# A minibinder at a helix and strand surface of a RidA protein

The target was a RidA family protein from Actinomycetes. Its site combined a helical face, bearing both charged and hydrophobic side chains, with a neighboring strand.

Target sequence: MRQLLSTNAAGIAAGTVAGNMVFTAASAIDVATMKRVSEADTIKDETRVILQRIERTLAEAGCTLRDLAKVTCFVSEEEHRLDFAAAWRDLLAPGPYPSRAMVRMDLVSDCRVQVDAIAVLPAGEGKDRR

Starting binder, 92 residues: SSPVERFLLRLVDAYVRAIARSPDGAALAARGVSLEEVRAKMRRFVELQVGRHPDAGPQALSNRLDGFALDLIDAPSREAFDATVERYYAQP

Structure prediction before any mutation:
Amino acid sequence: MRQLLSTNAAGIAAGTVAGNMVFTAASAIDVATMKRVSEADTIKDETRVILQRIERTLAEAGCTLRDLAKVTCFVSEEEHRLDFAAAWRDLLAPGPYPSRAMVRMDLVSDCRVQVDAIAVLPAGEGKDRR
Amino acid sequence: SSPVERFLLRLVDAYVRAIARSPDGAALAARGVSLEEVRAKMRRFVELQVGRHPDAGPQALSNRLDGFALDLIDAPSREAFDATVERYYAQP
């Protein structure tokens, strides 16, 4: 494997780098309280927090949200899909947009959204390859 | 109907419920668009897409439905709403 990104005290990495791929996941959980962070009020706010966390991890690997190639998105209720999709489109505008699958599933605590993500660095052509 | 179509129609119902609970519902009503009409337009779109893409999986078609739903909500006028419907119905 792999370069580990931002390993916490429990030995859990915020992401991993393997070749030209970066693997990461995020929710808006506050591990100190085991509740969503207070900033994650609406689904749109929760999505923003998640993308900010993913972006920070991608930046450690020298890439950005524009390098996302694939995501799997989880919503706790199907009714959250539309607000999530709206936030997703706005926050990642103007793209490129990664391939996306979205599924309903129970999430930790009061989280309503979670995103697993894979980014791919362009071979030898961008400024932030490492 | 096919299992894919049944799944997408359940998403339409979930989306209309979400719109009804949000400011988007009132904004649509202010432009002369009822939630009943939104449901009907989205259901027709699902029918067209499933018919045009009988081998497509639920994730590809739900992503198209998401785009349609968001563009309907974002339409700034009745005329823009109608134009959006026409544009999406004409998609291959």
């Amino acid at each position: 494997m792999r370069q580990l990104l931002s390993t916490n005290a429990a030995g859990i990495a915020a992401g991993t780098v393997a070749g030209n791929m970066v693997f990461t996941a995020a929710s808006a959980i506050d591990v100190a309280t085991m509740k969503r962070v207070s900033e994650a009020d609406t689904i749109k706010d929760e999505t923003r927090v998640i993308l900010q966390r993913i972006e920070r991890t991608l930046a450690e690997a020298g890439c950005t949200l524009r390098d996302l190639a694939k995501v799997t998105c989880f919503v706790s209720e199907e009714e959250h899909r539309l607000d999530f999709a709206a936030a997703w489109r706005d926050l990642l505008a103007p793209g490129p947009y990664p391939s996306r699958a979205m599924v309903r599933m129970d999430l930790v605590s009061d989280c309503r959204v979670q995103v697993d993500a894979i980014a791919v660095l362009p071979a030898g052509e961008g400024k932030d390859r490492r | 109907s096919s299992p894919v179509e049944r799944f997408l129609l359940r998403l339409v119902d979930a989306y209309v419920r979400a719109i009804a609970r949000s400011p988007d519902g009132a904004a649509l009503a202010a432009r002369g668009v009822s939630l009943e009409e939104v449901r009907a337009k989205m259901r027709r779109f699902v029918e067209l897409q499933v018919g045009r893409h009988p081998d497509a999986g639920p994730q590809a078609l739900s992503n198209r439905l998401d785009g349609f739903a968001l563009d309907l909500i974002d339409a700034p006028s009745r005329e823009a709403f109608d134009a959006t419907v026409e544009r999406y119905y004409a998609q291959p």

Every structure here was a computer model, and every effect on binding was predicted rather than measured.

At the start, binder helix 1 lay against target Glu78, Glu79, Arg81 and Leu82. Binder helix 4 ran from the target strand, at Arg100 to Met102, across target Leu82, Ala85, Ala86 and Arg89. Each trial made paired mutations in the incumbent, the best binder so far.

## The charged edges of the target helix

Trial 1 changed phenylalanine 7 to glutamate and aspartate 74 to glutamate. Relative to the incumbent, predicted affinity was about the same. Binder Glu74 kept the salt bridge to target Arg89 despite its extra length. Binder Phe7 had only grazed the target, whereas Glu7 sat near the like charge of target Glu78, against which binder Leu11 no longer packed. Neither mutation was kept.

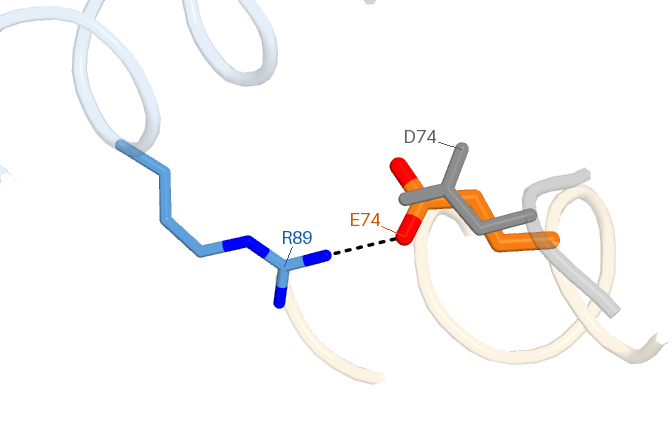
Aspartate 74 to glutamate beside target Arg89, with the old side chain gray, the new one orange and target residues blue, as in the other close-ups. Throughout, dashed lines are the polar contacts of just the one model drawn; a bond that most other predictions lack is treated as absent in the text.

According to the prediction, trial 2, alanine 18 to valine with aspartate 71 to glutamate, made the binder no clearly better or worse at holding the target. Binder Val18 rested against target Glu79, which alanine had scarcely reached, while binder position 71 lost its salt bridge to target Arg89. Gain and loss may have canceled, and the incumbent stayed.

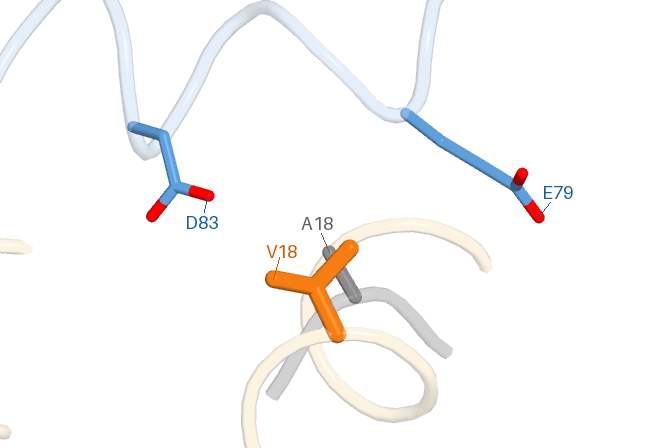
Alanine 18 to valine, with target Glu79 and Asp83.

Against the incumbent, trial 3, leucine 11 to lysine with alanine 18 to arginine, likely lost on predicted binding. Binder Leu11 had lain against target Glu78 and Arg81, and binder Ala18 near target Glu79. The variant could not be placed reliably, so its contacts were unknown. Position 11 may have needed a nonpolar partner for the hydrocarbon stems of those charged target residues. The pair was dropped.

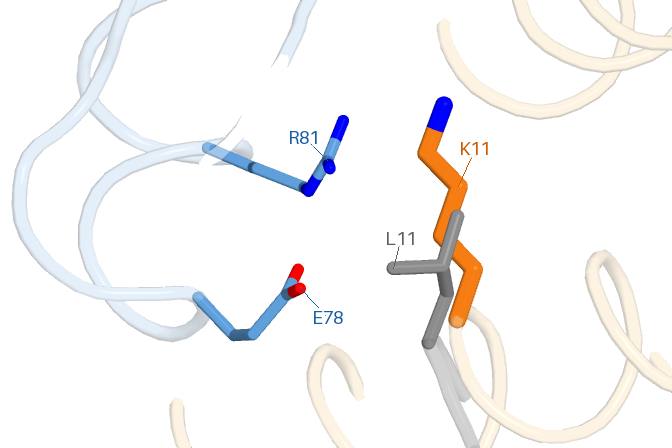
Leucine 11 to lysine, with target Glu78 and Arg81.

## The hydrophobic middle of the site

Trial 4 changed tyrosine 15 to aspartate and leucine 70 to alanine. Expected effect on affinity: strongly detrimental. Binder Tyr15 had covered target Arg81 and Leu82, while binder Leu70 had spanned target Leu82, Ala85, Ala86 and Arg89. No dependable arrangement emerged for the variant, which was discarded. A short acid and a methyl group probably left too little nonpolar surface to cover this patch.

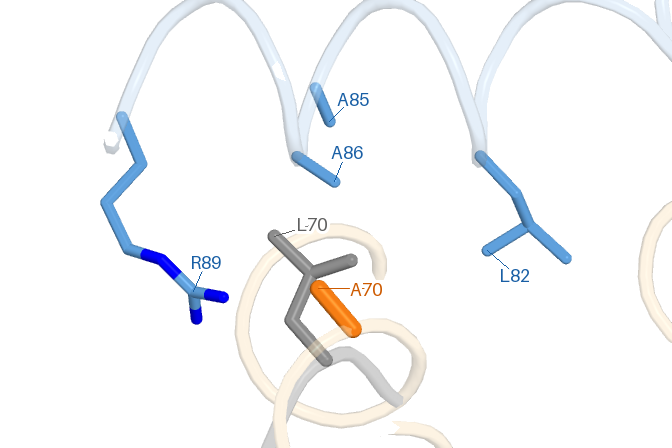
Leucine 70 to alanine, with target Leu82, Ala85, Ala86 and Arg89.

On the prediction for trial 5, arginine 17 to methionine with leucine 70 to proline made binding much weaker. The modeled placement was again uncertain. Methionine could not replace the salt bridge from binder Arg17 to target Glu79. Proline, lacking a backbone amide hydrogen, may have distorted helix 4 as well as removing leucine's packing. The starting design remained the incumbent.

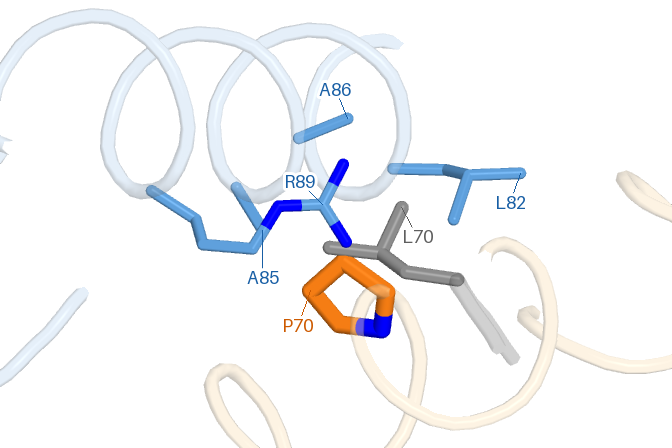
Leucine 70 to proline, with target Leu82, Ala85, Ala86 and Arg89.

## The target strand and the adjacent helix end

Trial 6, asparagine 63 to glutamine with aspartate 66 to glutamate, pushed predicted binding upward. Binder Gln63 retained the hydrogen bond to the backbone of target Arg100. Binder Glu66 still lay on target Ala85 and paired with the charge of target Arg100. The unchanged contacts did not explain the gain, although longer side chains may have reached the same partners with less strain. Both mutations were carried forward.

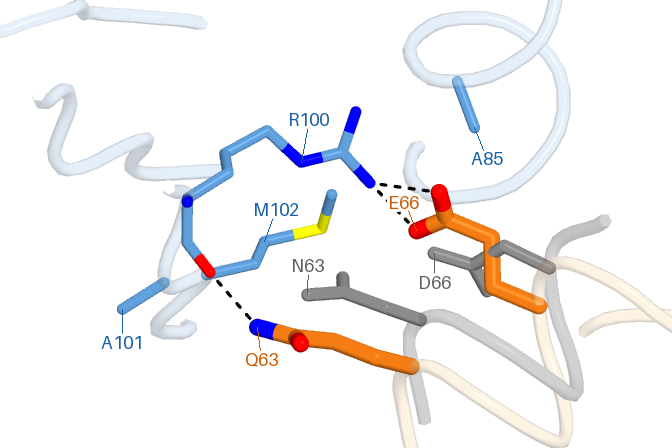
Aspartate 66 to glutamate and asparagine 63 to glutamine, with target Ala85, Arg100, Ala101 and Met102.

Trial 7 changed phenylalanine 7 to tryptophan and arginine 17 to tyrosine. Relative to the incumbent, computed affinity was sharply lowered. Binder Phe7 had only skimmed target Glu78 and Arg81, but binder Arg17 had both packed and formed a salt bridge with target Glu79. The variant had no trustworthy placement and was set aside. Losing that charge pair was a plausible cause, as in trial 5, though tryptophan's bulk could also have contributed.

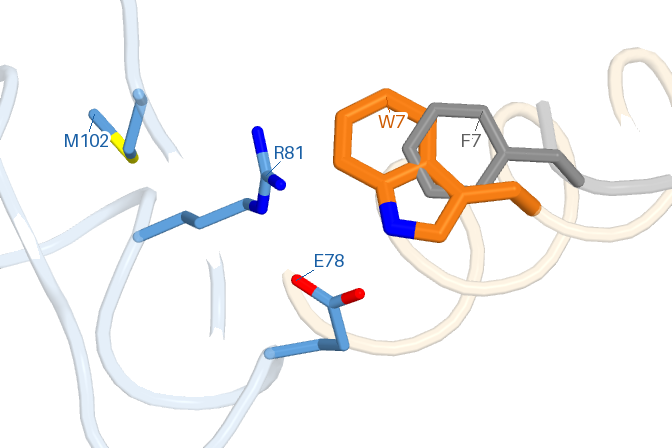
Phenylalanine 7 to tryptophan, overlaid on the earlier design's pose, with target Glu78, Arg81 and Met102.

According to the prediction, trial 8, glutamine 59 to phenylalanine with serine 62 to valine, made the binder worse at holding the target. Binder Gln59 had touched target Ala101 and hydrogen bonded to the backbone of target Met102. The ring lay against target Arg100 and Ala101 but could not supply that bond. Binder position 62 remained marginal to target Arg81.

Elsewhere, binder Arg21 gained a salt bridge to target Glu79 and binder Ala69 met target Leu82, while binder Leu70 and Asp71 lost their interactions with target Arg89. The gains apparently fell short of the losses, and the incumbent stood.

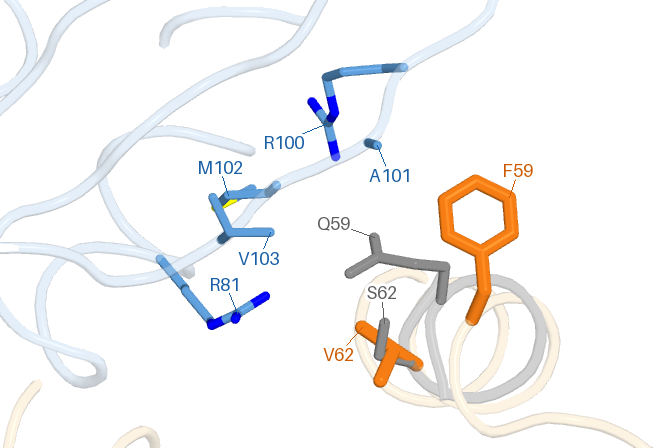
Glutamine 59 to phenylalanine and serine 62 to valine, with target Arg81 and Arg100 to Val103.

## The flanks of the site and the binder's loops

Against the incumbent, trial 9, aspartate 74 to arginine with proline 92 to aspartate, likely won on predicted binding. Binder position 74 exchanged a salt bridge with target Arg89 for one with target Asp90. The new pairing may have outweighed the repulsion from sitting near target Arg89. Binder position 92, in a loop, had no consistent target contact before or after, but its contribution was not tested separately. Both mutations were kept.

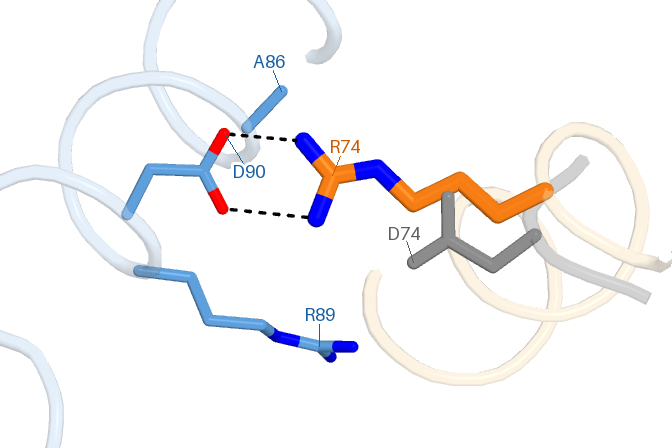
Aspartate 74 to arginine, with target Ala86, Arg89 and Asp90.

Trial 10 changed leucine 11 to aspartate and glycine 67 to glutamate. Expected effect on affinity: strongly detrimental. Where binder Leu11 had packed against target Glu78 and Arg81, aspartate merely brushed the latter. Binder Ala14 also came away from target Glu78 and Glu79, and binder Arg17 lost its salt bridge. Binder position 67 stayed at the fringe of target Arg89. An acid facing this acidic patch may have loosened helix 1. The pair was rejected.

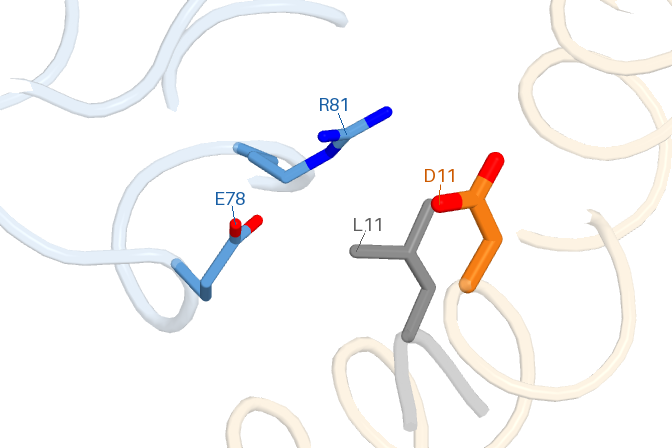
Leucine 11 to aspartate, with target Glu78 and Arg81.

On the prediction for trial 11, aspartate 55 to phenylalanine with proline 58 to serine made binding stronger. Neither binder position, 55 in a loop or 58 in helix 4, engaged the target steadily before or after, so the contacts offered no explanation. Both mutations entered the incumbent.

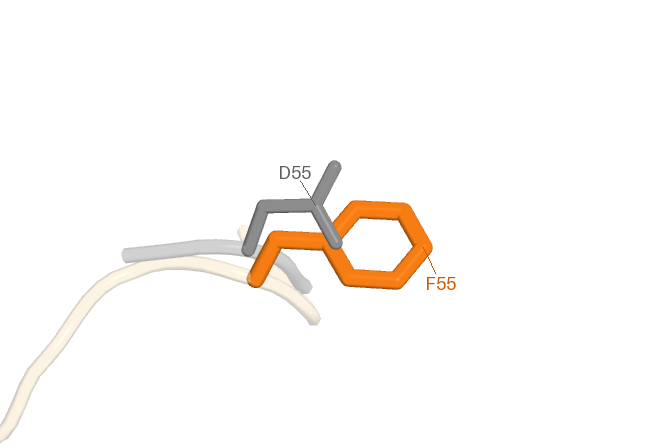
Aspartate 55 to phenylalanine, with no target residue close enough to be drawn.

## Around target Leu82, Ala85 and Ala86

Trial 12, phenylalanine 7 to glutamate with leucine 70 to tyrosine, pushed predicted binding steeply downward. Binder Tyr70 still met target Ala86 and Arg89 and added a hydrogen bond to target Asp90, but it left target Leu82 and Ala85. Binder Glu7 made no lasting contact, and binder Arg74 no longer sat near target Arg89. Because Glu7 had been tolerated in trial 1, albeit in another background, a poor fit of the large, polar-tipped ring seemed the likelier cause. Neither mutation was retained.

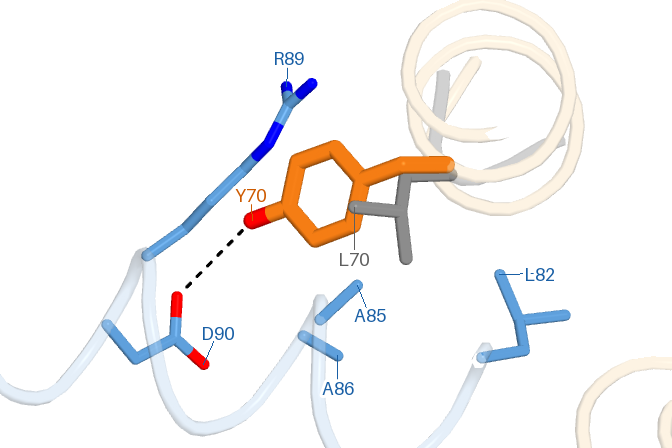
Leucine 70 to tyrosine, with target Leu82, Ala85, Ala86, Arg89 and Asp90.

Trial 13 changed glutamine 63 to methionine and leucine 70 to phenylalanine. Relative to the incumbent, modeled affinity was lowered. Binder Met63 lost the hydrogen bond to the backbone of target Arg100. Binder Phe70 kept leucine's partners, but binder Ile73 lifted off target Leu82, and the salt bridge to target Arg89 passed from binder Asp71 to Glu66. The missing bond, crowding by the ring, or both could have been responsible. The incumbent was unchanged.

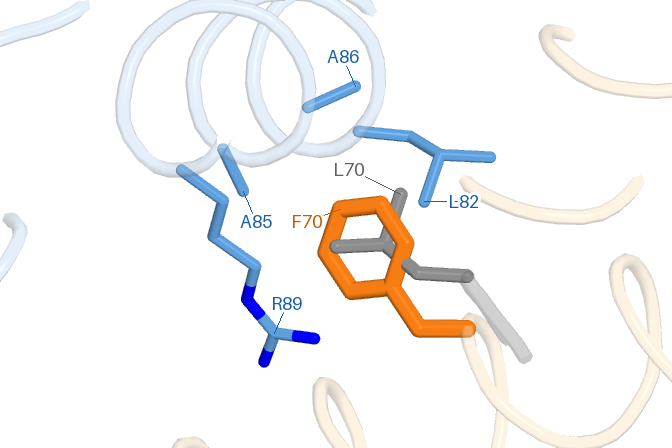
Leucine 70 to phenylalanine, with target Leu82, Ala85, Ala86 and Arg89.

According to the prediction, trial 14, tyrosine 15 to leucine with glutamate 66 to aspartate, left the binder about as good at holding the target. Binder Leu15 kept target Leu82 but released target Arg81, which instead formed a salt bridge with binder Asp66 and a hydrogen bond with binder Ser62. Binder position 66 gave up target Ala85 and Arg100, and binder Leu70 also left target Ala85. The new polar contacts may have offset these losses. The pair was not adopted.

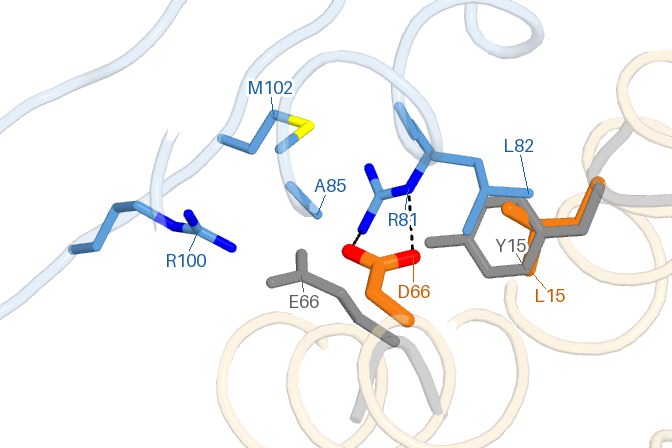
Glutamate 66 to aspartate and tyrosine 15 to leucine, with target Arg81, Leu82, Ala85 and Arg100.

Against the incumbent, trial 15, leucine 9 to tyrosine with leucine 70 to isoleucine, likely won on predicted binding. Binder Ile70 rested on target Ala85 and Ala86, no longer reaching target Leu82 or Arg89. Binder position 9, in helix 1, had no stable target contact in either form. The reduced contact did not itself explain the gain. Isoleucine may have fitted the small alanines more snugly, or tyrosine may have acted indirectly. Both were carried forward.

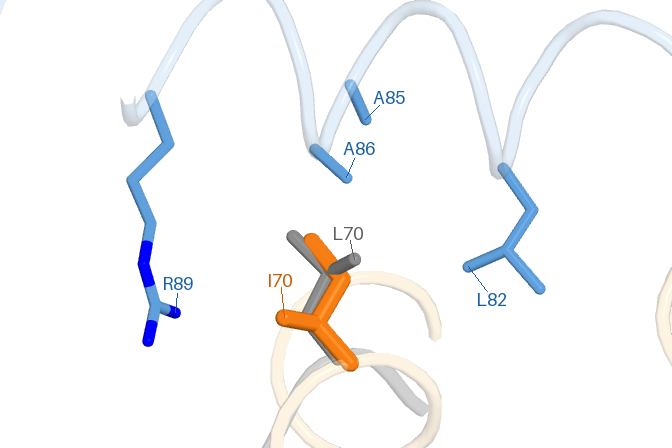
Leucine 70 to isoleucine, with target Leu82, Ala85, Ala86 and Arg89.

Trial 16 changed tyrosine 15 to valine and aspartate 71 to valine. Expected effect on affinity: strongly detrimental. Binder Val15 kept target Leu82 but not Arg81, and binder Val71 could not form the salt bridge to target Arg89. Binder Leu11 slipped off target Glu78, although binder Glu66 gained a salt bridge to target Arg81. Weakening the contacts of both helices together probably accounted for the drop. The pair was discarded.

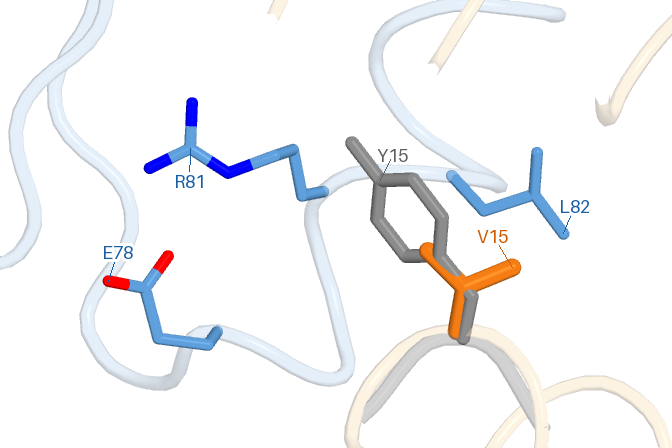
Tyrosine 15 to valine, with target Glu78, Arg81 and Leu82.

## The whole interface

The best design came from trial 15 and carried Tyr9, Phe55, Ser58, Gln63, Glu66, Ile70, Arg74 and Asp92. It was predicted to bind far better than the start, and its interface was modeled with confidence.

Final binder: SSPVERFLYRLVDAYVRAIARSPDGAALAARGVSLEEVRAKMRRFVELQVGRHPFAGSQALSQRLEGFAIDLIRAPSREAFDATVERYYAQD

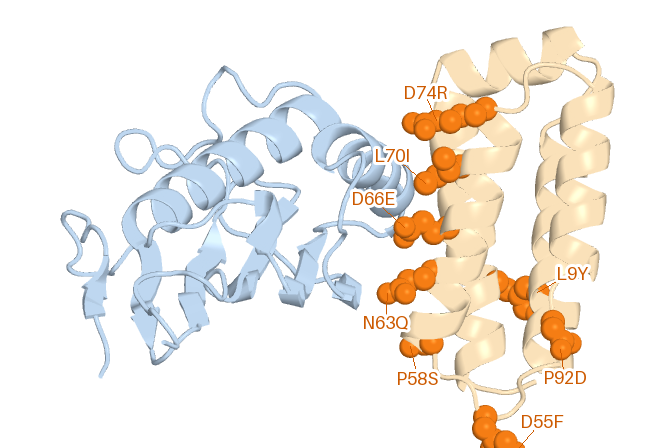
The whole final complex, with the target pale blue, the binder pale orange and side chains that differ from the start as orange spheres.

Because mutations came in pairs, preferences at single positions remained inferences. On binder helix 1, the predictions favored nonpolar Leu11 and Ala14 against target Glu78, positive Arg17 opposite target Glu79, and a sizable hydrophobic residue at position 15, covering target Leu82 alongside binder Ile19 and helix 4's Ile73.

On binder helix 4, they favored glutamines at 59 and 63 for hydrogen bonds to the target strand's backbone, acids at 66 and 71 for target Arg100 and Arg89, and arginine at 74 for target Asp90. Binder position 70 did best with a medium aliphatic side chain over target Ala85 and Ala86. The predictions disfavored binders with a charge at 11, no charge at 17, nonpolar replacements for those glutamines, aspartate or valine at 15, or alanine, proline or an aromatic ring at 70.